The target is a Pseudonocardia protein containing an iron dependent repressor metal binding and dimerisation domain.

Target sequence: MSAVHTAVPTAGHLACRYLLVELFLVRVLDLTSQEARAEADALQHAVSERVLDRIDTLLGRPERDVRGEAIPRPEARWP

Starting nanobody, numbered sequentially along the chain: EVKLVESGGGLVQPGGSLRLSCAASGFTISTYRLGWYRQTPGKQRDLVADITRSGSASYGDSVKGRFTISRDNTKNTVYLQMNSLKPEDTAVYYCAAYRFVGVLIEYWGQGTQVTVSS

The predicted pose of the binder on its target:
């Protein structure tokens, strides 16, 4: 049971980081889509998990990215 | 009361054109990011085009070169010019407005049907 919950896929986590940063840049900072993609690519690796969590909360735990596609979420760690 | 009201939808043949309008009331669009989304039955809403507060536009890949988003802050209206329409453009089109002021504000219109068919 517990071992499965500690094996969050790295690829899913990285995709979520990029998409949340991108959405923040678009919705909060009003960057163009092209600008947001470039900046999110650079920033996704520098943003701490604490800051990303605050961004996610600020955005309202969004289900969809800037394009309307589902944001992949790490499994079952949310309340 | 805040409203976004879309108009200009209808039935059009492939290769035709339509111009959608979205009139805002209860707020001024000048400080909002604006966008057009579309939805087909059984699918999620997809971004068609959006435009920053300063007027810089972005487009979904499937509509680039055919659609043009514009805003007229003096008329409190956002437009979508749709040219070279294809059957796959058939959808309900929604107008949206976004602004961040410590919280994210998001308004949606009720939608207008666009049908591209012979």
């Amino acid at each position: 049971m517990s071992a499965v919950h500690t094996a969050v896929p790295t690829a899913g986590h990285l995709a979520c980081r990029y998409l949340l940063v991108e959405l923040f840049l678009v919705r909060v900072l009003d960057l163009t889509s092209q600008e947001a993609r470039a900046e999110a690519d650079a920033l996704q690796h520098a943003v701490s998990e604490r800051v990303l969590d605050r961004i996610d909360t600020l955005l309202g735990r969004p289900e969809r990215d800037v394009r309307g596609e589902a944001i992949p979420r790490p499994e079952a760690r949310w309340p | 009361e805040v409203k976004l009201v879309e108009s200009g939808g209808g039935l059009v043949q492939p290769g035709g054109s339509l111009r959608l309008s979205c009139a805002a009331s209860g707020f001024t669009i000048s400080t909002y990011r604006l966008g057009w989304y579309r939805q087909t039955p059984g699918k999620q809403r997809d971004l068609v085009a959006d435009i920053t507060r300063s007027g810089s536009a972005s487009y979904g890949d499937s509509v680039k070169g055919r659609f043009t988003i514009s805003r007229d802050n003096t008329k409190n209206t956002v437009y979508l010019q749709m040219n070279s329409l294809k059957p796959e453009d058939t959808a309900v089109y929604y107008c949206a407005a976004y602004r961040f002021v410590g919280v994210l504000i998001e308004y949606w219109g009720q939608g207008t049907q666009v049908t591209v068919s012979s």

Every structure and every effect on binding here is a computational prediction, not a measurement.

Trial 1 swaps R33Q/T52S/R53N/Y98P into the starting design, our first baseline, and the variant is predicted to bind far less tightly. In the baseline, the binder's Arg33 in CDR1 and Arg53 in CDR2 both form salt bridges with target Asp30. Thr52 rests against target Asp30 and Thr32, and Tyr98 against target Arg27. The variant cannot be placed reliably, but losing both positive charges and trading a ring for proline are plausible causes.

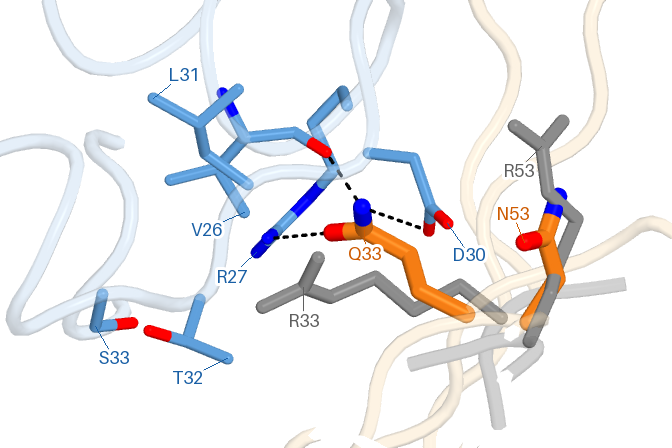
R33Q and R53N near target Val26, Arg27 and Asp30, with old side chains in gray, new ones in orange and target residues in blue. Each close-up shows one of several predicted models, with close polar atoms joined by dashes; the description keeps to bonds found in a majority of the models.

With T52R/Y98H/F100P in trial 2, predicted binding weakens sharply. Besides crowding a long arginine into Thr52's spot and changing the ring beside target Arg27, this removes Phe100, CDR3's hydrophobic contact with target Val28 and Leu58. No dependable binding geometry emerges, and no single swap can be blamed.

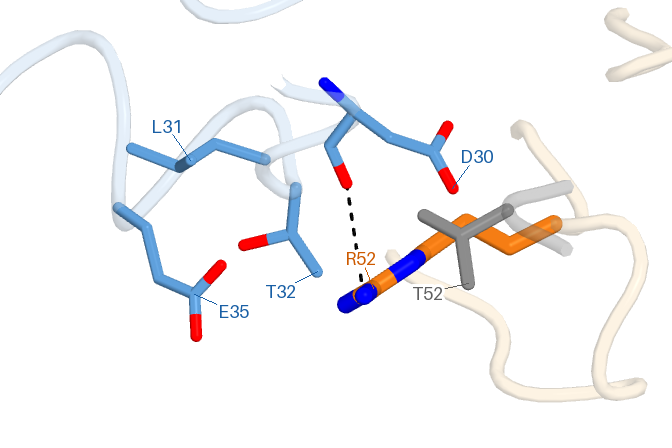
T52R beside target Asp30, Leu31, Thr32 and Glu35.

Against the baseline, trial 3's R33Y/D50P/Y98D variant loses heavily on predicted affinity. Tyrosine cannot reproduce Arg33's salt bridge, and aspartate offers target Arg27 a charge but no flat face. Binder Asp50 only grazes target Ser33, though proline there may distort the backbone. These are inferences, since the variant's placement is uncertain.

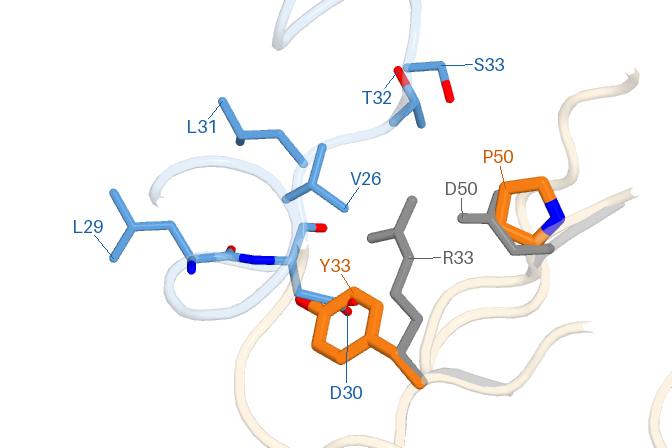
R33Y and D50P overlaid on the baseline pose, near target Val26, Asp30 and Ser33.

Trial 4, Y98F alone, improves predicted affinity for the target. Both rings lie against target Arg27, and they differ only by a hydroxyl. That polar group may be awkward to bury here, though the unchanged contact doesn't explain the gain. Phe98 joins the baseline.

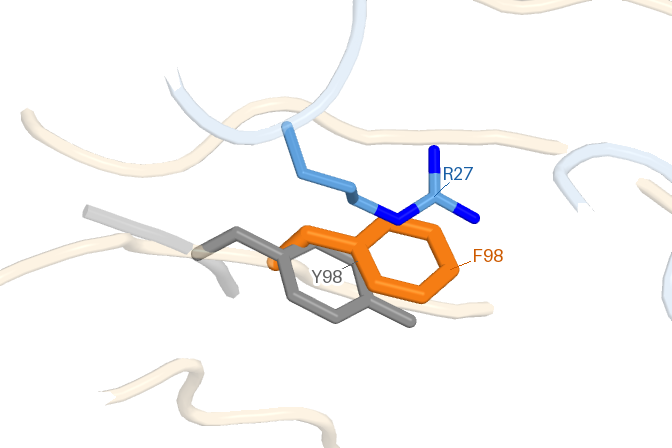
Y98F next to target Arg27.

In trial 5, the R33H/S54A/F98Y variant is predicted to bind much less tightly than the baseline. Histidine is shorter than Arg33 and mostly neutral, so it would struggle to keep the salt bridge to target Asp30 and the hydrogen bonds to the backbone of target Val26 and Leu31. Binder Ser54 has no stable contact to lose, while F98Y undoes the previous gain. With no trustworthy model of the complex, the effects can't be separated.

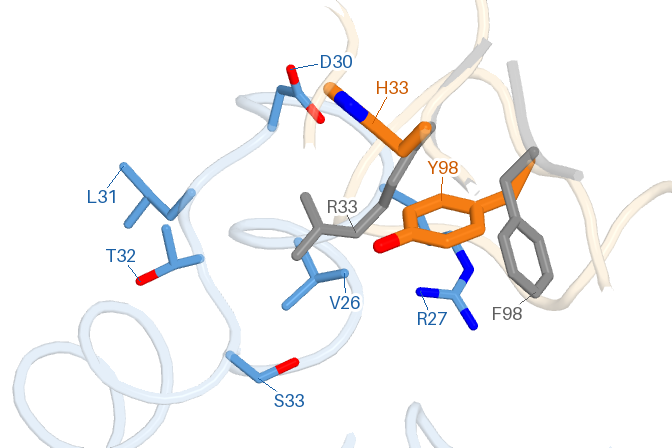
R33H and F98Y overlaid on the baseline pose, near target Val26, Arg27 and Asp30.

With R33H/S54G/G55D/F98Y in trial 6, computed binding again weakens greatly, and the variant finds no convincing position. Neither Ser54 nor Gly55 holds the target in the baseline. Suspicion falls on the two swaps shared with trial 5, although moving a glycine could also reshape CDR2.

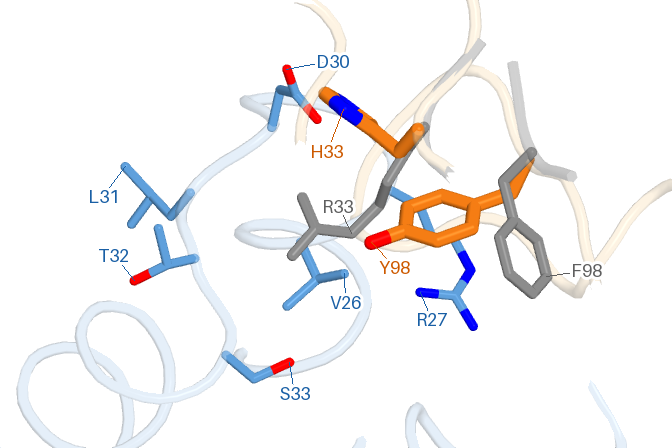
R33H and F98Y from this variant, superimposed on the baseline beside target Val26, Arg27 and Asp30.

Trial 7's D50S/R53S/S54T/S58T variant loses to the baseline by a wide margin on predicted affinity. These swaps remove Arg53's salt bridge to target Asp30 and alter both Asp50 and Ser58, which hydrogen bond to target Ser33. The new contacts are unresolved, but disturbing so much of CDR2's polar network is a likely cost.

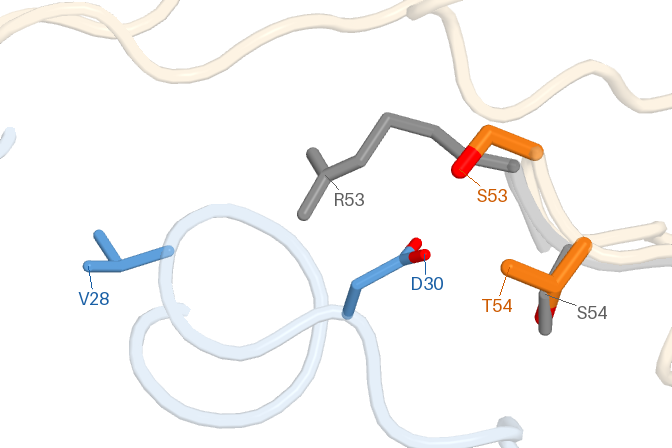
R53S and S54T overlaid on the baseline pose, near target Val28 and Asp30.

Trial 8, R33H/R53K/G55S/S56A, improves modelled affinity. His33 stays against target Val26 and hydrogen bonds to Asp30, giving up arginine's salt bridge and backbone bonds but also its like-charge encounter with target Arg27. Lys53 loses its salt bridge too, yet keeps the packing and backbone hydrogen bond to Asp30. Ser55 makes no lasting contact, and Ala56 just brushes target Thr32.

Elsewhere, binder Asp50 gains packing and a hydrogen bond to the backbone of target Ser33, and Ser58 settles against target Thr32. Less repulsion and a closer CDR2 fit may explain the gain, though no swap is isolated. Evidently His33 can work in different company from that of trials 5 and 6. All four swaps enter the baseline.

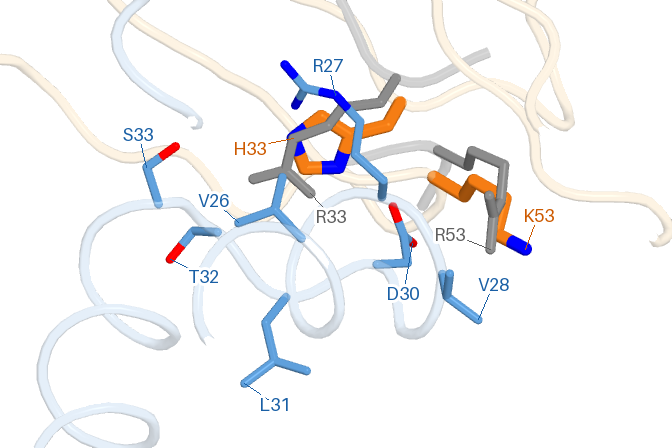
R33H and R53K near target Val26, Arg27 and Asp30.

In trial 9, the A56V/S58N/G102K/L104V variant is expected to form a far looser complex. In the baseline, Ser58 hydrogen bonds to the backbone of target Ser33 and Gln34, and Leu104 leans on target Arg27. Ala56 and Gly102 only skim target Thr32 and Leu58, respectively. Enlarging three small residues while shortening Leu104 may spoil the fit, but the variant's position is too uncertain to tell.

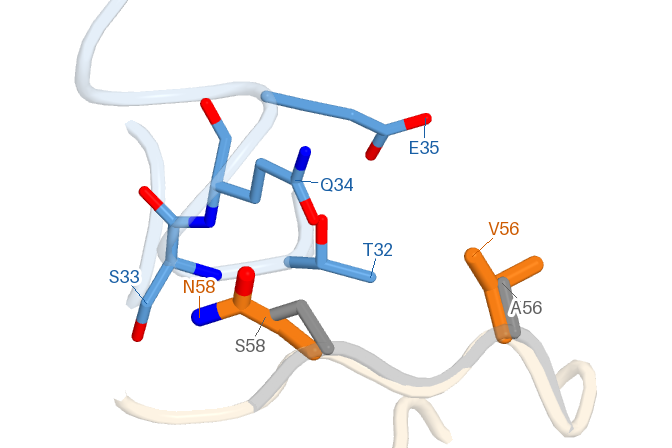
S58N and A56V overlaid on the baseline pose, beside target Thr32, Ser33 and Gln34.

With T31V/Y32F/V103I in trial 10, predicted binding improves. None of these binder positions touches the target consistently, before or after, so contacts don't explain the result. The more hydrophobic side chains might help set the shapes of CDR1 and CDR3. All three are carried forward.

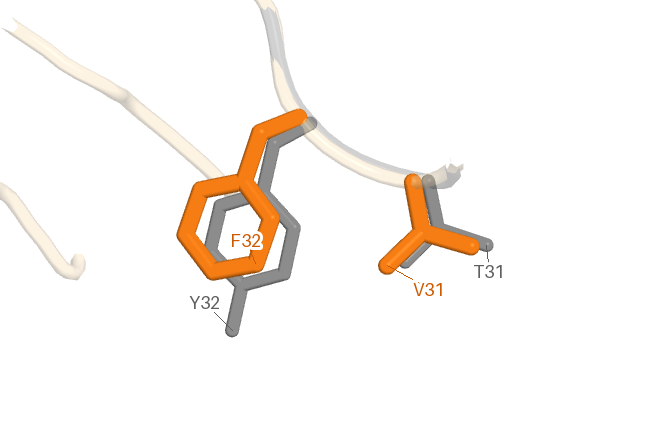
T31V and Y32F, with no target residue close enough to draw.

Against this baseline, trial 11's H33R/K53R/F98S variant loses badly on computed affinity. Both arginines regain their salt bridges to target Asp30, and binder Glu106 gains one to target Arg27. However, Arg33 again puts positive charge near Arg27, and Ser98 meets that residue without an aromatic face. In the binder's framework, Tyr37 loses its hydrogen bond to Arg27, and Gln44 loses its bonds to target Arg64 and Ala70. Whichever swap matters most, the extra salt bridges do not compensate.

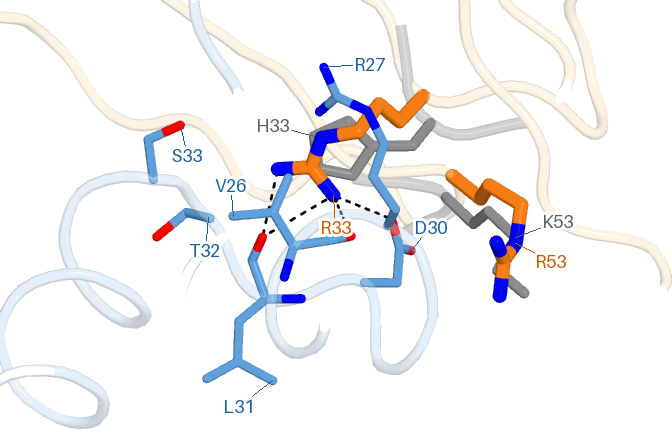
H33R and K53R near target Val26, Arg27 and Asp30.

Trial 12, A56S, leaves predicted affinity about as it is. Either side chain makes only glancing contact with target Thr32, which suggests that S56A contributed little in trial 8. The baseline keeps Ala56.

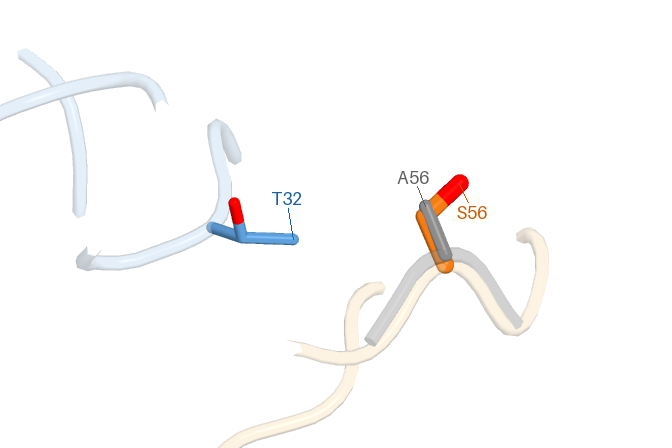
A56S beside target Thr32.

In trial 13, the S54D/S55D/A56S variant is modelled to bind about as tightly as the baseline. Asp54 brings a like charge near target Asp30, Asp55 finds no steady partner, and Ser56 grazes target Thr32. This turn of CDR2 may be exposed enough for water to soften the repulsion. The baseline is unchanged.

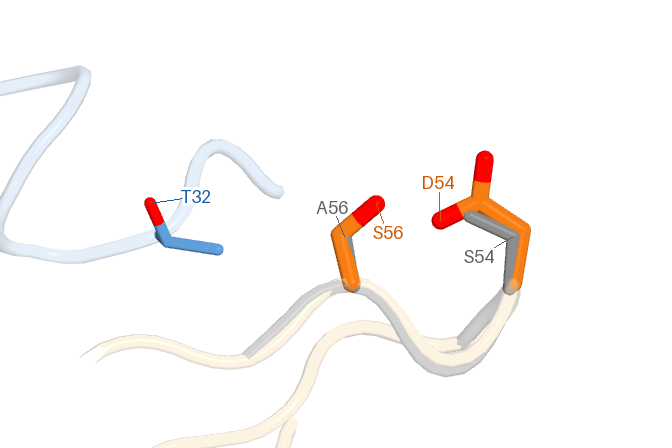
S54D and A56S, shown with target Thr32.

With F100L in trial 14, predicted binding weakens dramatically. Leucine still reaches target Val28 and Leu58, so the contact partners alone don't explain the drop. Because this is a lone swap, it suggests the patch needs phenylalanine's broad, flat ring as well as its hydrophobicity.

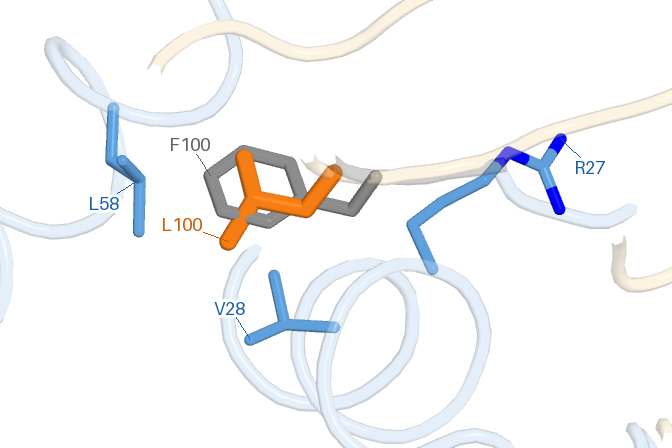
F100L beside target Arg27, Val28 and Leu58.

Trial 15's V31I/F100G/L104P variant falls far behind the baseline on predicted affinity. Gly100 makes a backbone hydrogen bond with target Arg27 but has no side chain to cover Val28 and Leu58. Pro104 contacts target Leu59 instead of Arg27, and binder Tyr37 loses its hydrogen bond to that arginine. Position 31 still has no stable contact, so lost CDR3 packing is the likelier cause.

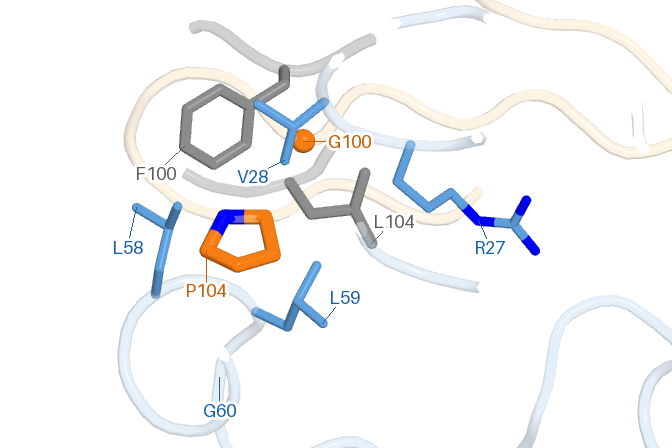
F100G and L104P near target Arg27, Val28, Leu58 and Leu59.

Trial 16, T52Q, greatly weakens predicted affinity. Glutamine keeps threonine's contacts with target Asp30 and Thr32, reaches Leu31, and adds hydrogen bonds to the target's Asp30 backbone and Glu35. Those gains don't account for a loss. Perhaps confining a longer, flexible polar side chain costs more than its bonds return.

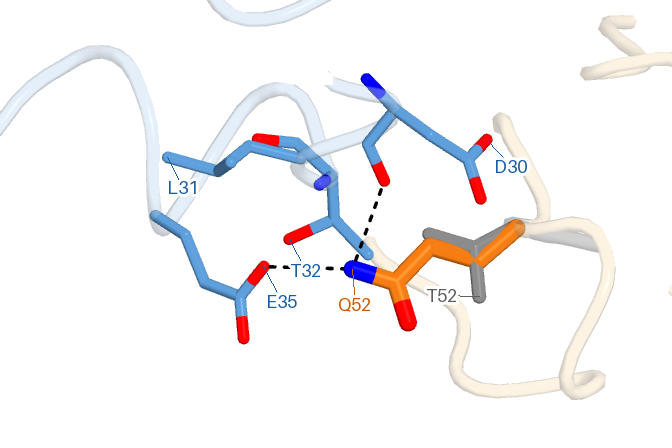
T52Q among target Asp30, Leu31, Thr32 and Glu35.

The best design overall comes from trial 10 and carries T31V/Y32F/R33H/R53K/G55S/S56A/Y98F/V103I. It is predicted to bind far better than the start, with moderate confidence in the modelled interface.

Final sequence: EVKLVESGGGLVQPGGSLRLSCAASGFTISVFHLGWYRQTPGKQRDLVADITKSSAASYGDSVKGRFTISRDNTKNTVYLQMNSLKPEDTAVYYCAAFRFVGILIEYWGQGTQVTVSS

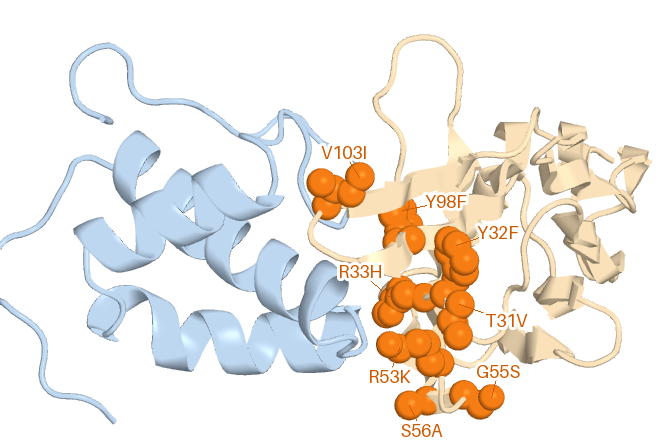
The whole final complex, with the target in pale blue, the binder in pale orange and side chains that differ from the start as orange spheres.

The predictions favor a binder that meets target Arg27 with nonpolar surface from Phe98 and Leu104, plus a hydrogen bond from Tyr37, and covers target Val28 and Leu58 with Phe100. Single swaps support phenylalanine over tyrosine at 98 and over leucine at 100. Along the target's Asp30 to Gln34 stretch, the favored set is polar: His33 and Lys53, which arrived together, alongside compact Asp50, Thr52 and Ser58. Framework Gln44 and Leu47, never swapped, hold the target loop around Arg64 and Arg67.

Binder positions 54 to 56 tolerate some small or acidic replacements, and Val31, Phe32 and Ile103 help as a group without steady contact. The predictions argue against stripping the CDR3 rings or lengthening Thr52, and every proline variant fares poorly, though always with other swaps present. Nor do they reward bonds for their own sake, since variants that add salt bridges or hydrogen bonds here can still be predicted to bind far worse.